# Substitutions in a helical minibinder against thioredoxin

A tryptophan, with its broad indole ring, sits immediately before the Cys-Gly-Pro-Cys motif that thioredoxin uses to reduce disulfides. The target here was a thioredoxin from Bacilli, and the site comprised that tryptophan and its surroundings, mostly loops.

Target sequence: MVKEITDATFEQETSEGLVLTDFWATWCGPCRMVAPVLEEIQEERGEALKIVKMDVDENPETPGSFGVMSIPTLLIKKDGEVVETIIGYRPKEELDEVINKYV

Starting minibinder, 87 residues: PSERKREYLERFKKALVDAMLKEIKEMSDGEEAKAKLEALKGHLKDLDEMEDDKFVIKAIRFFMFAKDFSEEDKKMANEFIEYLESQ

Computed backbone of the complex, before any changes:
């Protein structure tokens, strides 16, 4: 299950390993489309990939600091460094291809 | 929705279209531009279909933060929020 995180916990939750952060909002239709895809990927990848999500309405500081200008936006960090930014809905196959670069 | 809400919503949607199309026109990557255009279409549909004013307010605030709106459009967006909050 994709863990919900906040502005206060973002650094702690995303500083180690391979972490994908889903920036989303409840009013965002495409965000709701990507959510089940990410749950499936989290289940399949286990500990090789940590997927977290952040509600941009409740947590404005982090998306602002990364220049998130559209949602959904998926930010991939490896050992604390941003390695990918994916804007918009992508099907599972495309997300898997990107993730496989870093696993 | 009331006639006043609909008028504000159409004005806000126009401001959003103008801001996002400017961004899209400046993009060099055709696939990224296409993805952003589809996102714009999705957001316009979301705004049209939102029945809960609470969500409309949240969307307006996000876009005001994320997009480069004119001062006139920021003022209109704030007026829209105030109108929705008064209902």
């Amino acid at each position: 299950m994709v863990k919900e995180i906040t502005d206060a916990t973002f650094e702690q939750e995303t500083s180690e390993g391979l972490v994908l952060t889903d920036f989303w909002a409840t009013w965002c239709g495409p965000c709701r489309m990507v959510a089940p895809v990410l749950e499936e990927i989290q289940e399949e990848r286990g500990e090789a990939l940590k997927i977290v999500k952040m509600d941009v309405d409740e947590n404005p500081e982090t998306p602002g600091s990364f220049g998130v200008m559209s949602i959904p936006t998926l930010l991939i960090k490896k050992d604390g460094e941003v390695v990918e930014t994916i804007i918009g809905y992508r099907p599972k196959e495309e997300l898997d291809e990107v993730i496989n670069k870093y696993v | 929705p009331s006639e006043r809400k609909r008028e504000y919503l159409e004005r806000f949607k126009k401001a959003l279209v103008d801001a996002m199309l400017k961004e899209i026109k400046e993009m060099s990557d055709g696939e990224e531009a296409k993805a952003k255009l589809e996102a714009l279409k999705g957001h316009l549909k979301d705004l049209d279909e939102m029945e809960d004013d609470k969500f409309v307010i949240k969307a307006i605030r996000f876009f005001m933060f994320a997009k480069d709106f004119s001062e006139e459009d920021k003022k209109m967006a704030n007026e829209f929020i105030e109108y929705l909050e008064s209902q």

All structures and binding outcomes below were computed, not measured in a laboratory. Each variant was made from the best design so far, called the incumbent, and compared with it. Substitutions always refer to the binder.

## 1. D46E + F65V

Predicted binding to the target after D46E + F65V was reduced. The first substitution lengthened an acidic side chain in helix 2, and the second replaced an aromatic ring in helix 3 with a small branched group. Neither the start nor the variant could be placed reliably on the target, so contacts could not explain the decline.

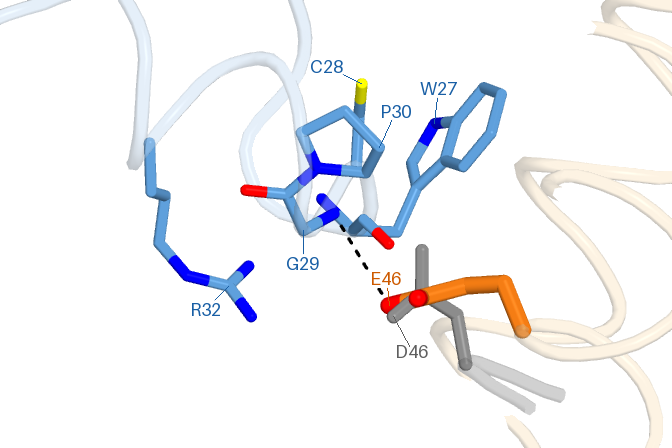
D46E near target Trp27, Cys28, Gly29 and Pro30, with the old side chain in gray, the new one in orange and target residues in blue. Each close-up shows one of several predicted models, with close polar atoms joined by dashes; a bond that most other predictions lack is treated as absent in the text.

## 2. A35S

In summary, A35S was a neutral change in the predictions. It added a hydroxyl to a small side chain in helix 2. The binding arrangement remained uncertain, and the start stayed the incumbent.

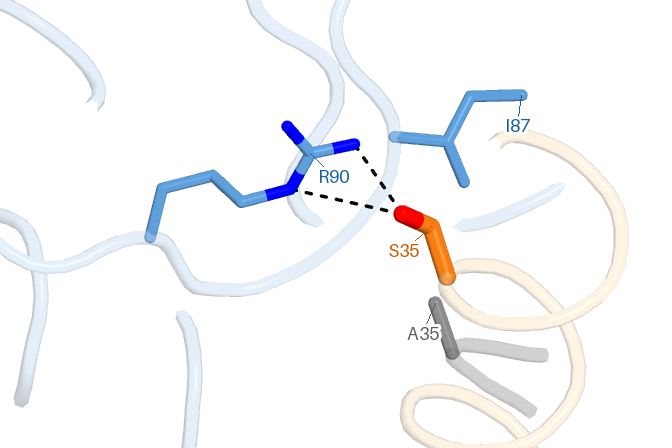
A35S beside target Ile87 and Arg90.

## 3. F63L

F63L probably left the binder holding the target less tightly, according to the modelling. Leucine kept this helix 3 position hydrophobic but gave up the flat aromatic face. That face may have mattered, although neither design offered a dependable complex in which to check. Phe63 was kept.

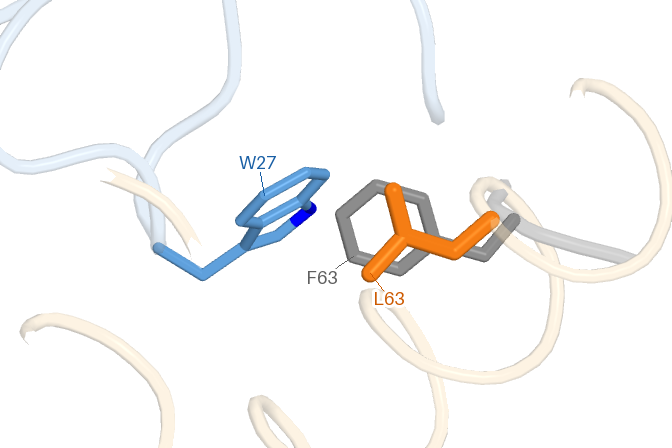
F63L beside target Trp27.

## 4. K36H

Predicted binding after K36H was greatly improved. With lysine at this helix 2 position, the binder had no well-defined placement. With histidine it acquired one, in which binder His36 lay against target Met69 and Ile87 and formed a hydrogen bond to target Ser70.

Lysine is long, flexible and charged, whereas histidine offers a compact, often neutral ring that can both pack and hydrogen-bond. That combination plausibly suited a patch with hydrophobic side chains next to a hydroxyl. This variant became the incumbent.

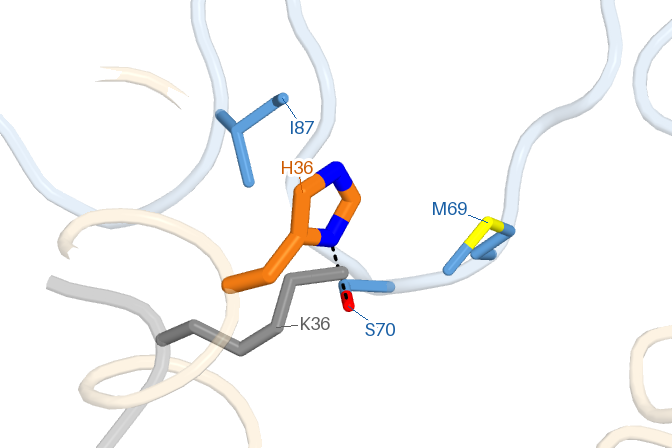
K36H with target Met69, Ser70 and Ile87.

## 5. F62W

The computed verdict on F62W was a neutral change. In helix 3, binder Phe62 had rested against target Trp27, Val56, Met69 and Ile71. Tryptophan kept most of these partners, exchanging Met69 for Ser70. This largely hydrophobic patch apparently accepted a bigger aromatic ring without rewarding it, and Phe62 stayed.

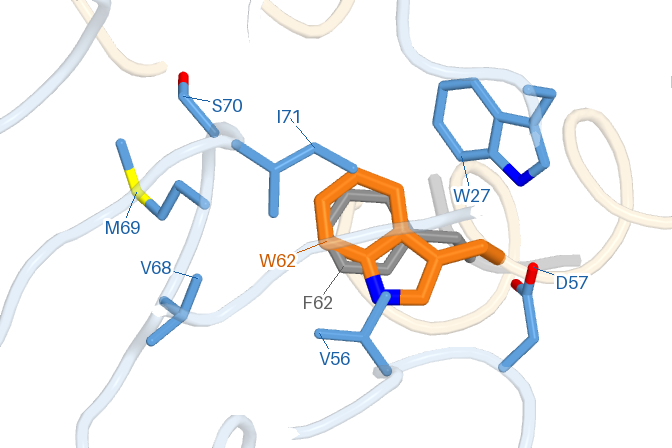
F62W among target Trp27, Val56, Met69, Ser70 and Ile71.

## 6. F62N

F62N was predicted to leave the binder holding on far less tightly. The ring that had reached from target Trp27 to Ile71 became a short polar amide, and the complex lost its defined arrangement. Asparagine presumably covered too little of the hydrophobic patch, and an amide is costly to bury without hydrogen-bond partners.

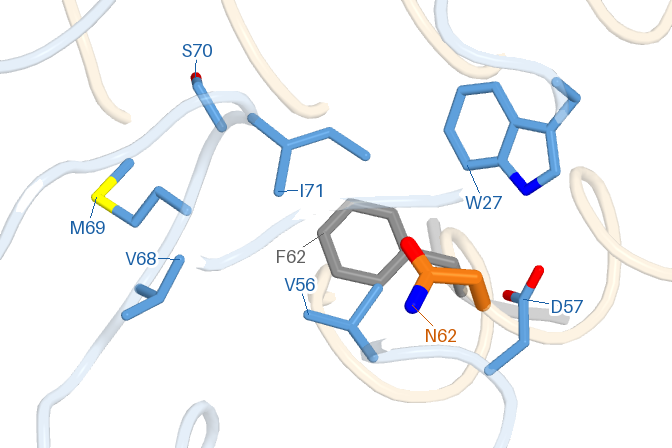
F62N among target Trp27, Val56, Met69 and Ile71.

## 7. A39H + A59M

Modelled binding after A39H + A59M was sharply reduced. Binder Ala39, in helix 2, had only grazed target Ser70 and Ile87, while binder Ala59, in helix 3, had sat against target Trp27. With both enlarged, no reliable placement remained. Crowding was a reasonable explanation, but this pair alone could not show which substitution was responsible.

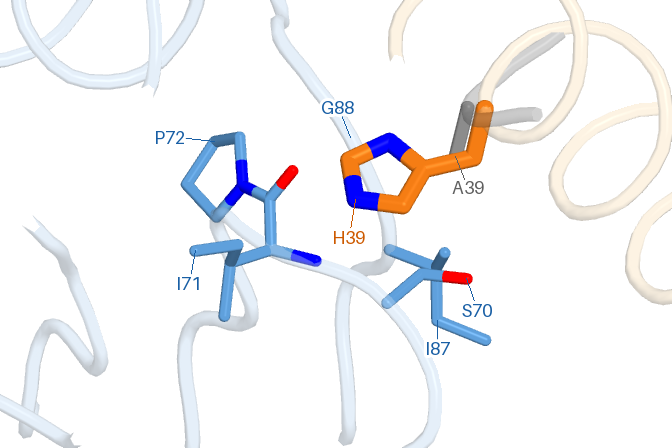
A39H near target Ser70, Ile71, Pro72 and Ile87, with the variant laid onto the earlier design's pose.

## 8. A59M

Taken alone, A59M amounted to a predicted setback. Methionine touched target Trp27 as alanine had, but contacts shifted in helix 2. Binder His36 lost its hydrogen bond to target Ser70, binder Asp46 came away from target Cys28, and binder His43 gained contact with target Ser70.

The longer side chain may have nudged the whole binder out of position. The milder decline here also suggested that A39H had added to the damage in the preceding pair.

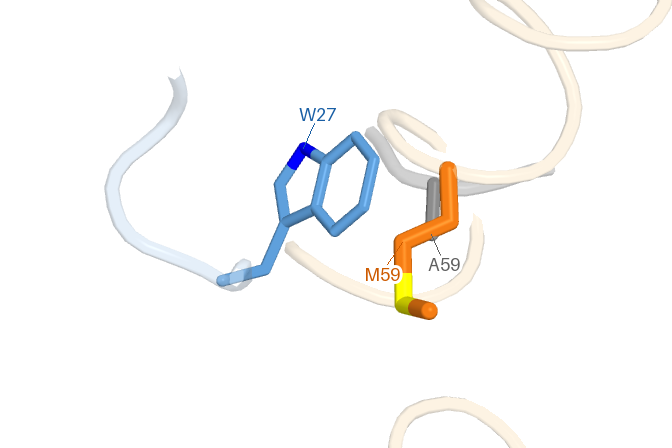
A59M beside target Trp27.

## 9. K58I

K58I probably left the binder much more weakly bound, by the calculations. Binder Lys58, in helix 3, had lain against target Asp57, and with isoleucine the placement became uncertain. A flexible, positively charged side chain is a natural neighbour for an acidic loop, so lost charge complementarity may have contributed, although the modelled contact was not a salt bridge.

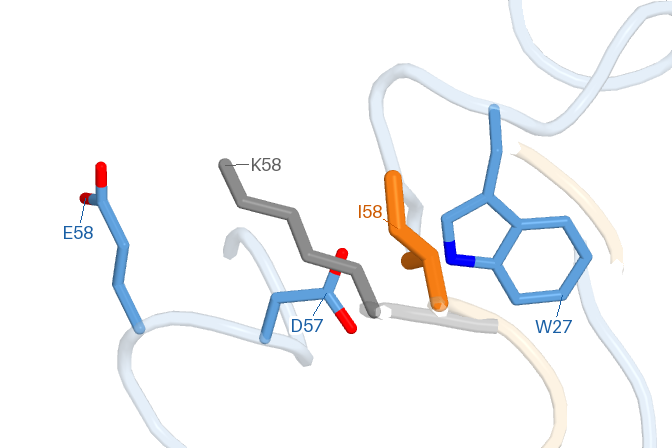
K58I near target Trp27, Asp57 and Glu58.

## 10. F62M

Computed binding after F62M was greatly reduced. The packing of binder Phe62 against target Trp27, Val56, Met69 and Ile71 gave way to a poorly defined complex. Because methionine is itself sizeable and nonpolar, hydrophobicity alone seemed insufficient here. The rigid, flat shape shared by phenylalanine and tryptophan was the likelier requirement.

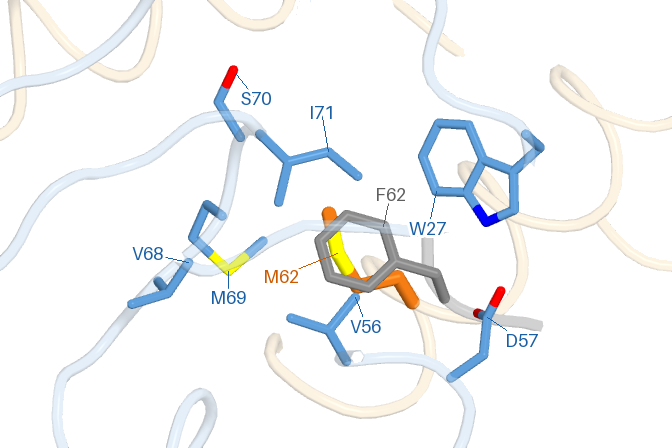
F62M with target Trp27, Val56, Met69 and Ile71.

## 11. F62T

In summary, F62T was a large predicted setback. Threonine is short, branched and partly polar, with little of phenylalanine's reach, and the binder again lacked a dependable placement. This fitted the inference that position 62 needed an aromatic ring. The incumbent still carried only K36H.

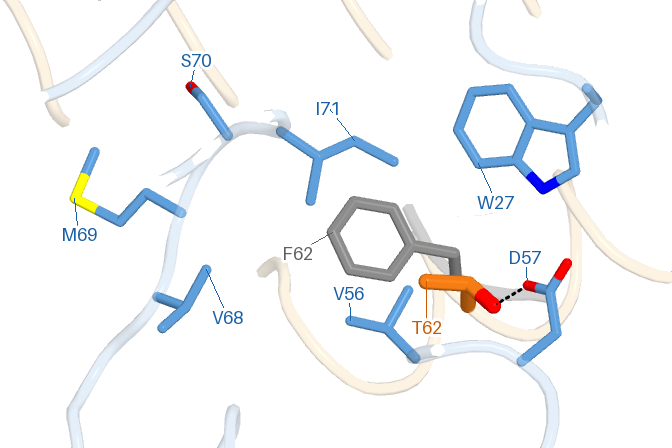
F62T near target Trp27, Val56, Met69 and Ile71.

## 12. F55D

F55D was expected to leave the binder holding the target far more tightly. Both the old phenylalanine and the new aspartate, in helix 3, touched target Trp27, so the contacts did not explain the gain.

A smaller polar group may have fitted this spot better than a bulky ring. Acidic residues can also stabilize the beginning of a helix, where this position lay. The new incumbent carried K36H + F55D.

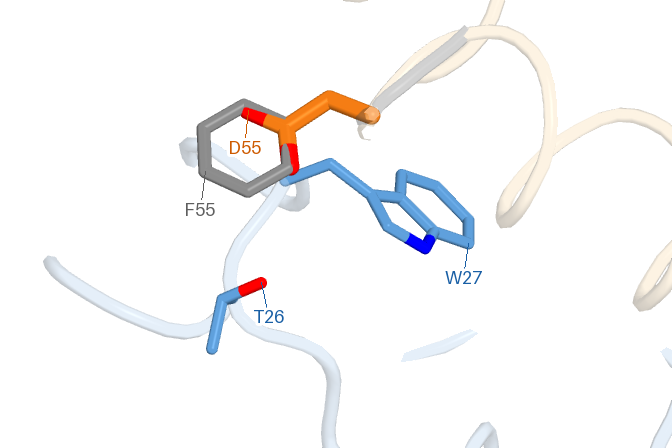
F55D beside target Thr26 and Trp27.

## 13. E23K + E51D

Predicted binding after E23K + E51D was essentially unchanged. Binder position 23, in helix 1, leaned on target Met69 as either glutamate or lysine, perhaps through the methylene groups that both possess. Binder position 51, in a loop, made no persistent target contact in either form. Neither substitution was kept.

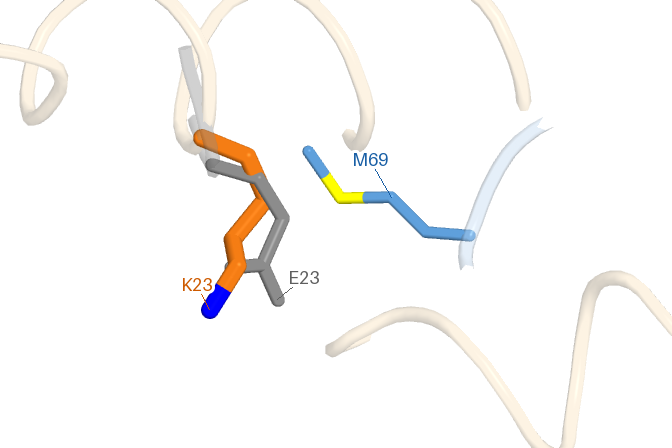
E23K beside target Met69.

## 14. A59W + K67H

The computed verdict on A59W + K67H was a setback. Binder Trp59 still met target Trp27. In a binder loop, His67 preserved both the packing and the backbone hydrogen bond that Lys67 had made with target Met69. Binder Phe62 even gained contact with target Ser70.

These contacts gave no clear reason for the decline. Excess bulk at position 59 would agree with the A59M result, but K67H could also have contributed.

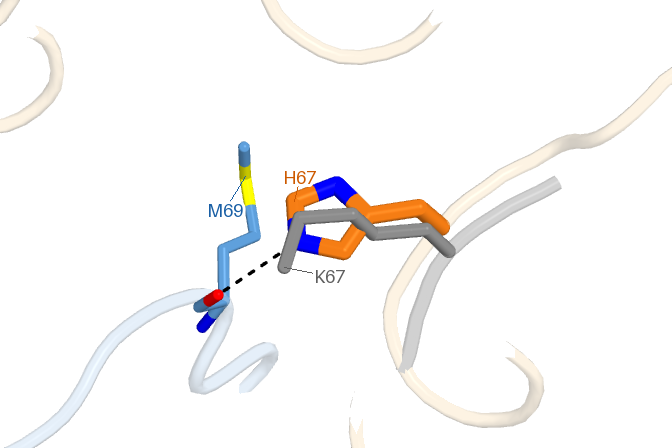
K67H beside target Met69.

## 15. E23D

E23D probably left the binder about as tightly bound, according to the modelling. The shorter acid in helix 1 still reached target Met69, although binder Lys67 lost its hydrogen bond to that residue's backbone. Position 23 therefore looked tolerant, and that bond did not appear decisive. Glu23 stayed.

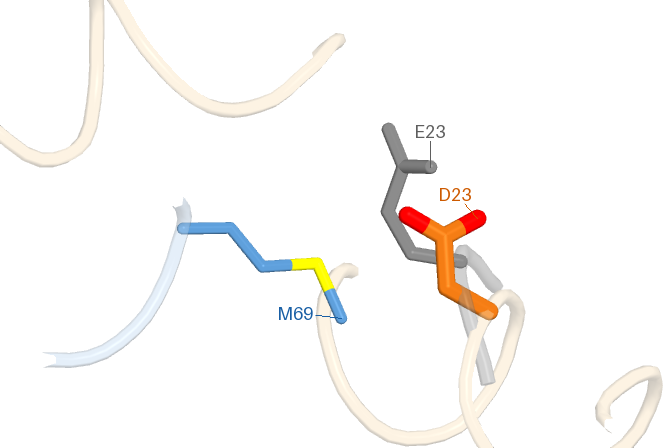
E23D next to target Met69.

## 16. D55E + F65R

Predicted binding after D55E + F65R was improved. Binder Asp55 had simply rested against target Trp27, whereas the longer Glu55 hydrogen-bonded to target Thr26 and the backbone of Trp27. Farther along helix 3, binder Phe65 had only brushed target Pro60 and Gly64. Its replacement, arginine, packed against target Pro60 and hydrogen-bonded to the backbone of target Val56.

Loops often leave backbone groups available, and both long polar side chains appeared to reach them. Their individual contributions could not be separated. Both were carried forward, joining His36 in the incumbent.

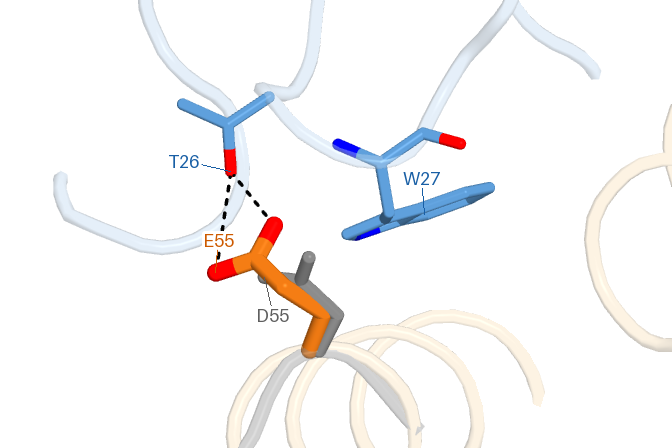
D55E with target Thr26 and Trp27.

## 17. D46Q + K58H

Overall, D46Q + K58H was a predicted setback. Binder Asp46 had packed against target Cys28 and hydrogen-bonded to the backbone of target Gly29, while glutamine merely skimmed the stretch from Trp27 to Pro30. Binder His58 kept the contact with target Asp57, but binder Glu55 lost its hydrogen bonds to target Thr26 and Trp27.

A short carboxylate suits an exposed backbone NH at the start of a helix, which may explain a preference for Asp46. Replacing the charged Lys58 could also have hurt.

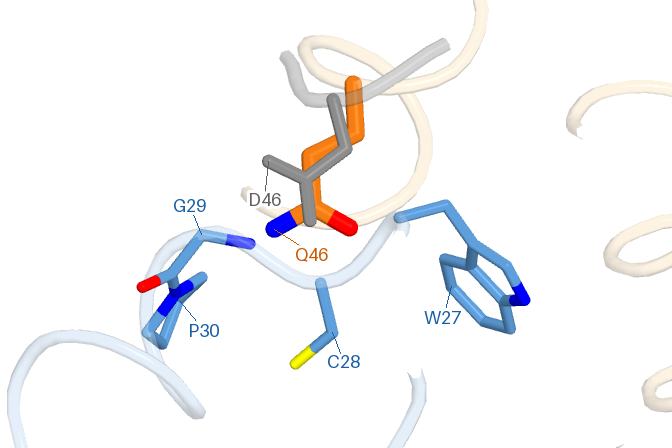
D46Q near target Trp27, Cys28, Gly29 and Pro30.

## 18. D29S

D29S was expected to leave the binder holding on about as tightly as before. Neither aspartate nor serine at this binder loop position made lasting contact with the target, consistent with the small effect. The incumbent was retained.

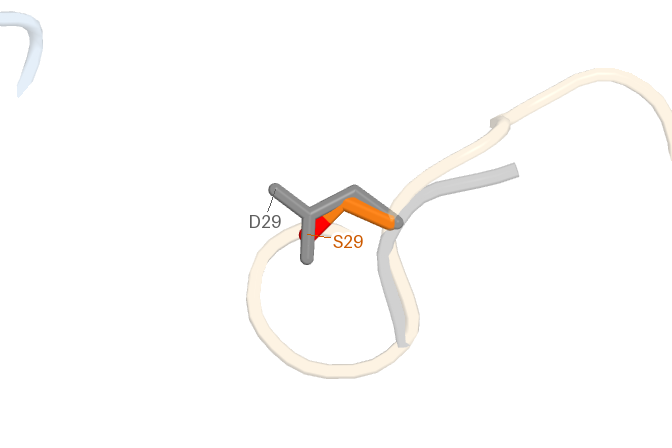
D29S, with no target residue near enough to be drawn.

## 19. A39L + E55V

Modelled binding after A39L + E55V was sharply reduced. Where binder Ala39 had scarcely met the surface, leucine pressed against target Pro30, Ser70, Ile71, Pro72, Ile87 and Gly88. Binder Val55 touched target Trp27 but could not reproduce glutamate's hydrogen bonds. Elsewhere, binder Met27 gained contact with target Met69, and binder Lys58 formed a salt bridge with target Glu58.

Broader contact thus did not mean a better prediction. Leucine may have wedged the surfaces out of alignment, the lost hydrogen bonds may have dominated, or both.

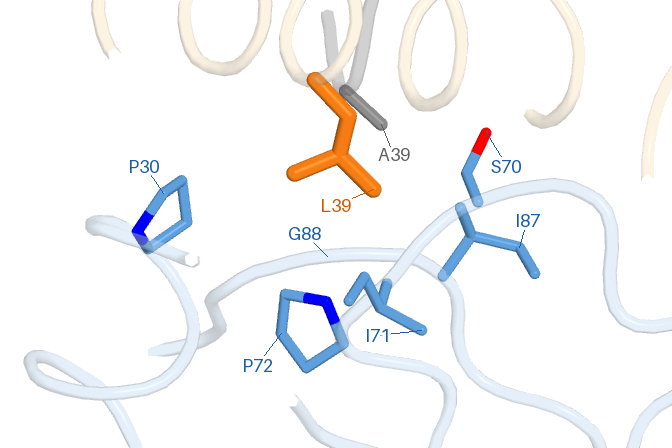
A39L among target Pro30, Ser70, Ile71, Pro72, Ile87 and Gly88.

## The final design and what the target favored

The best design was variant 16, which differed from the start by K36H + F55E + F65R. It was predicted to bind far better than the start, with a confidently modelled interface.

Final sequence: PSERKREYLERFKKALVDAMLKEIKEMSDGEEAKAHLEALKGHLKDLDEMEDDKEVIKAIRFFMRAKDFSEEDKKMANEFIEYLESQ

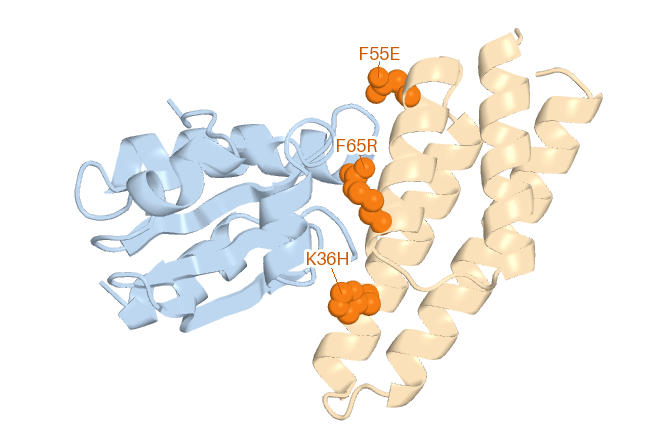
The whole final complex, with the target in pale blue, the binder in pale orange and the side chains that differ from the start as orange spheres.

At the centre of the interface, the predictions favored an aromatic ring at binder position 62, either phenylalanine or tryptophan, against target Trp27, Val56 and Ile71. Binder Met50, the small Ala59 and Phe63 also packed around target Trp27. Histidine was strongly preferred to lysine at binder position 36, where it combined packing against target Met69 and Ile87 with a hydrogen bond to target Ser70.

Around that centre, the favored design used polar residues to engage the target's backbone: binder His43 with Ile71, Asp46 with Gly29, Glu55 with Trp27, and Arg65 with Val56. It also kept binder Lys58 beside the acidic target Asp57. Binder positions 23, 29 and 51 tolerated the substitutions tried.

The predictions argued against non-aromatic residues at binder position 62, leucine at 63, isoleucine at 58, phenylalanine at 55 and added bulk at 59. Larger residues at 39, valine at 55 and glutamine at 46 also looked best avoided, though that evidence came only from paired substitutions.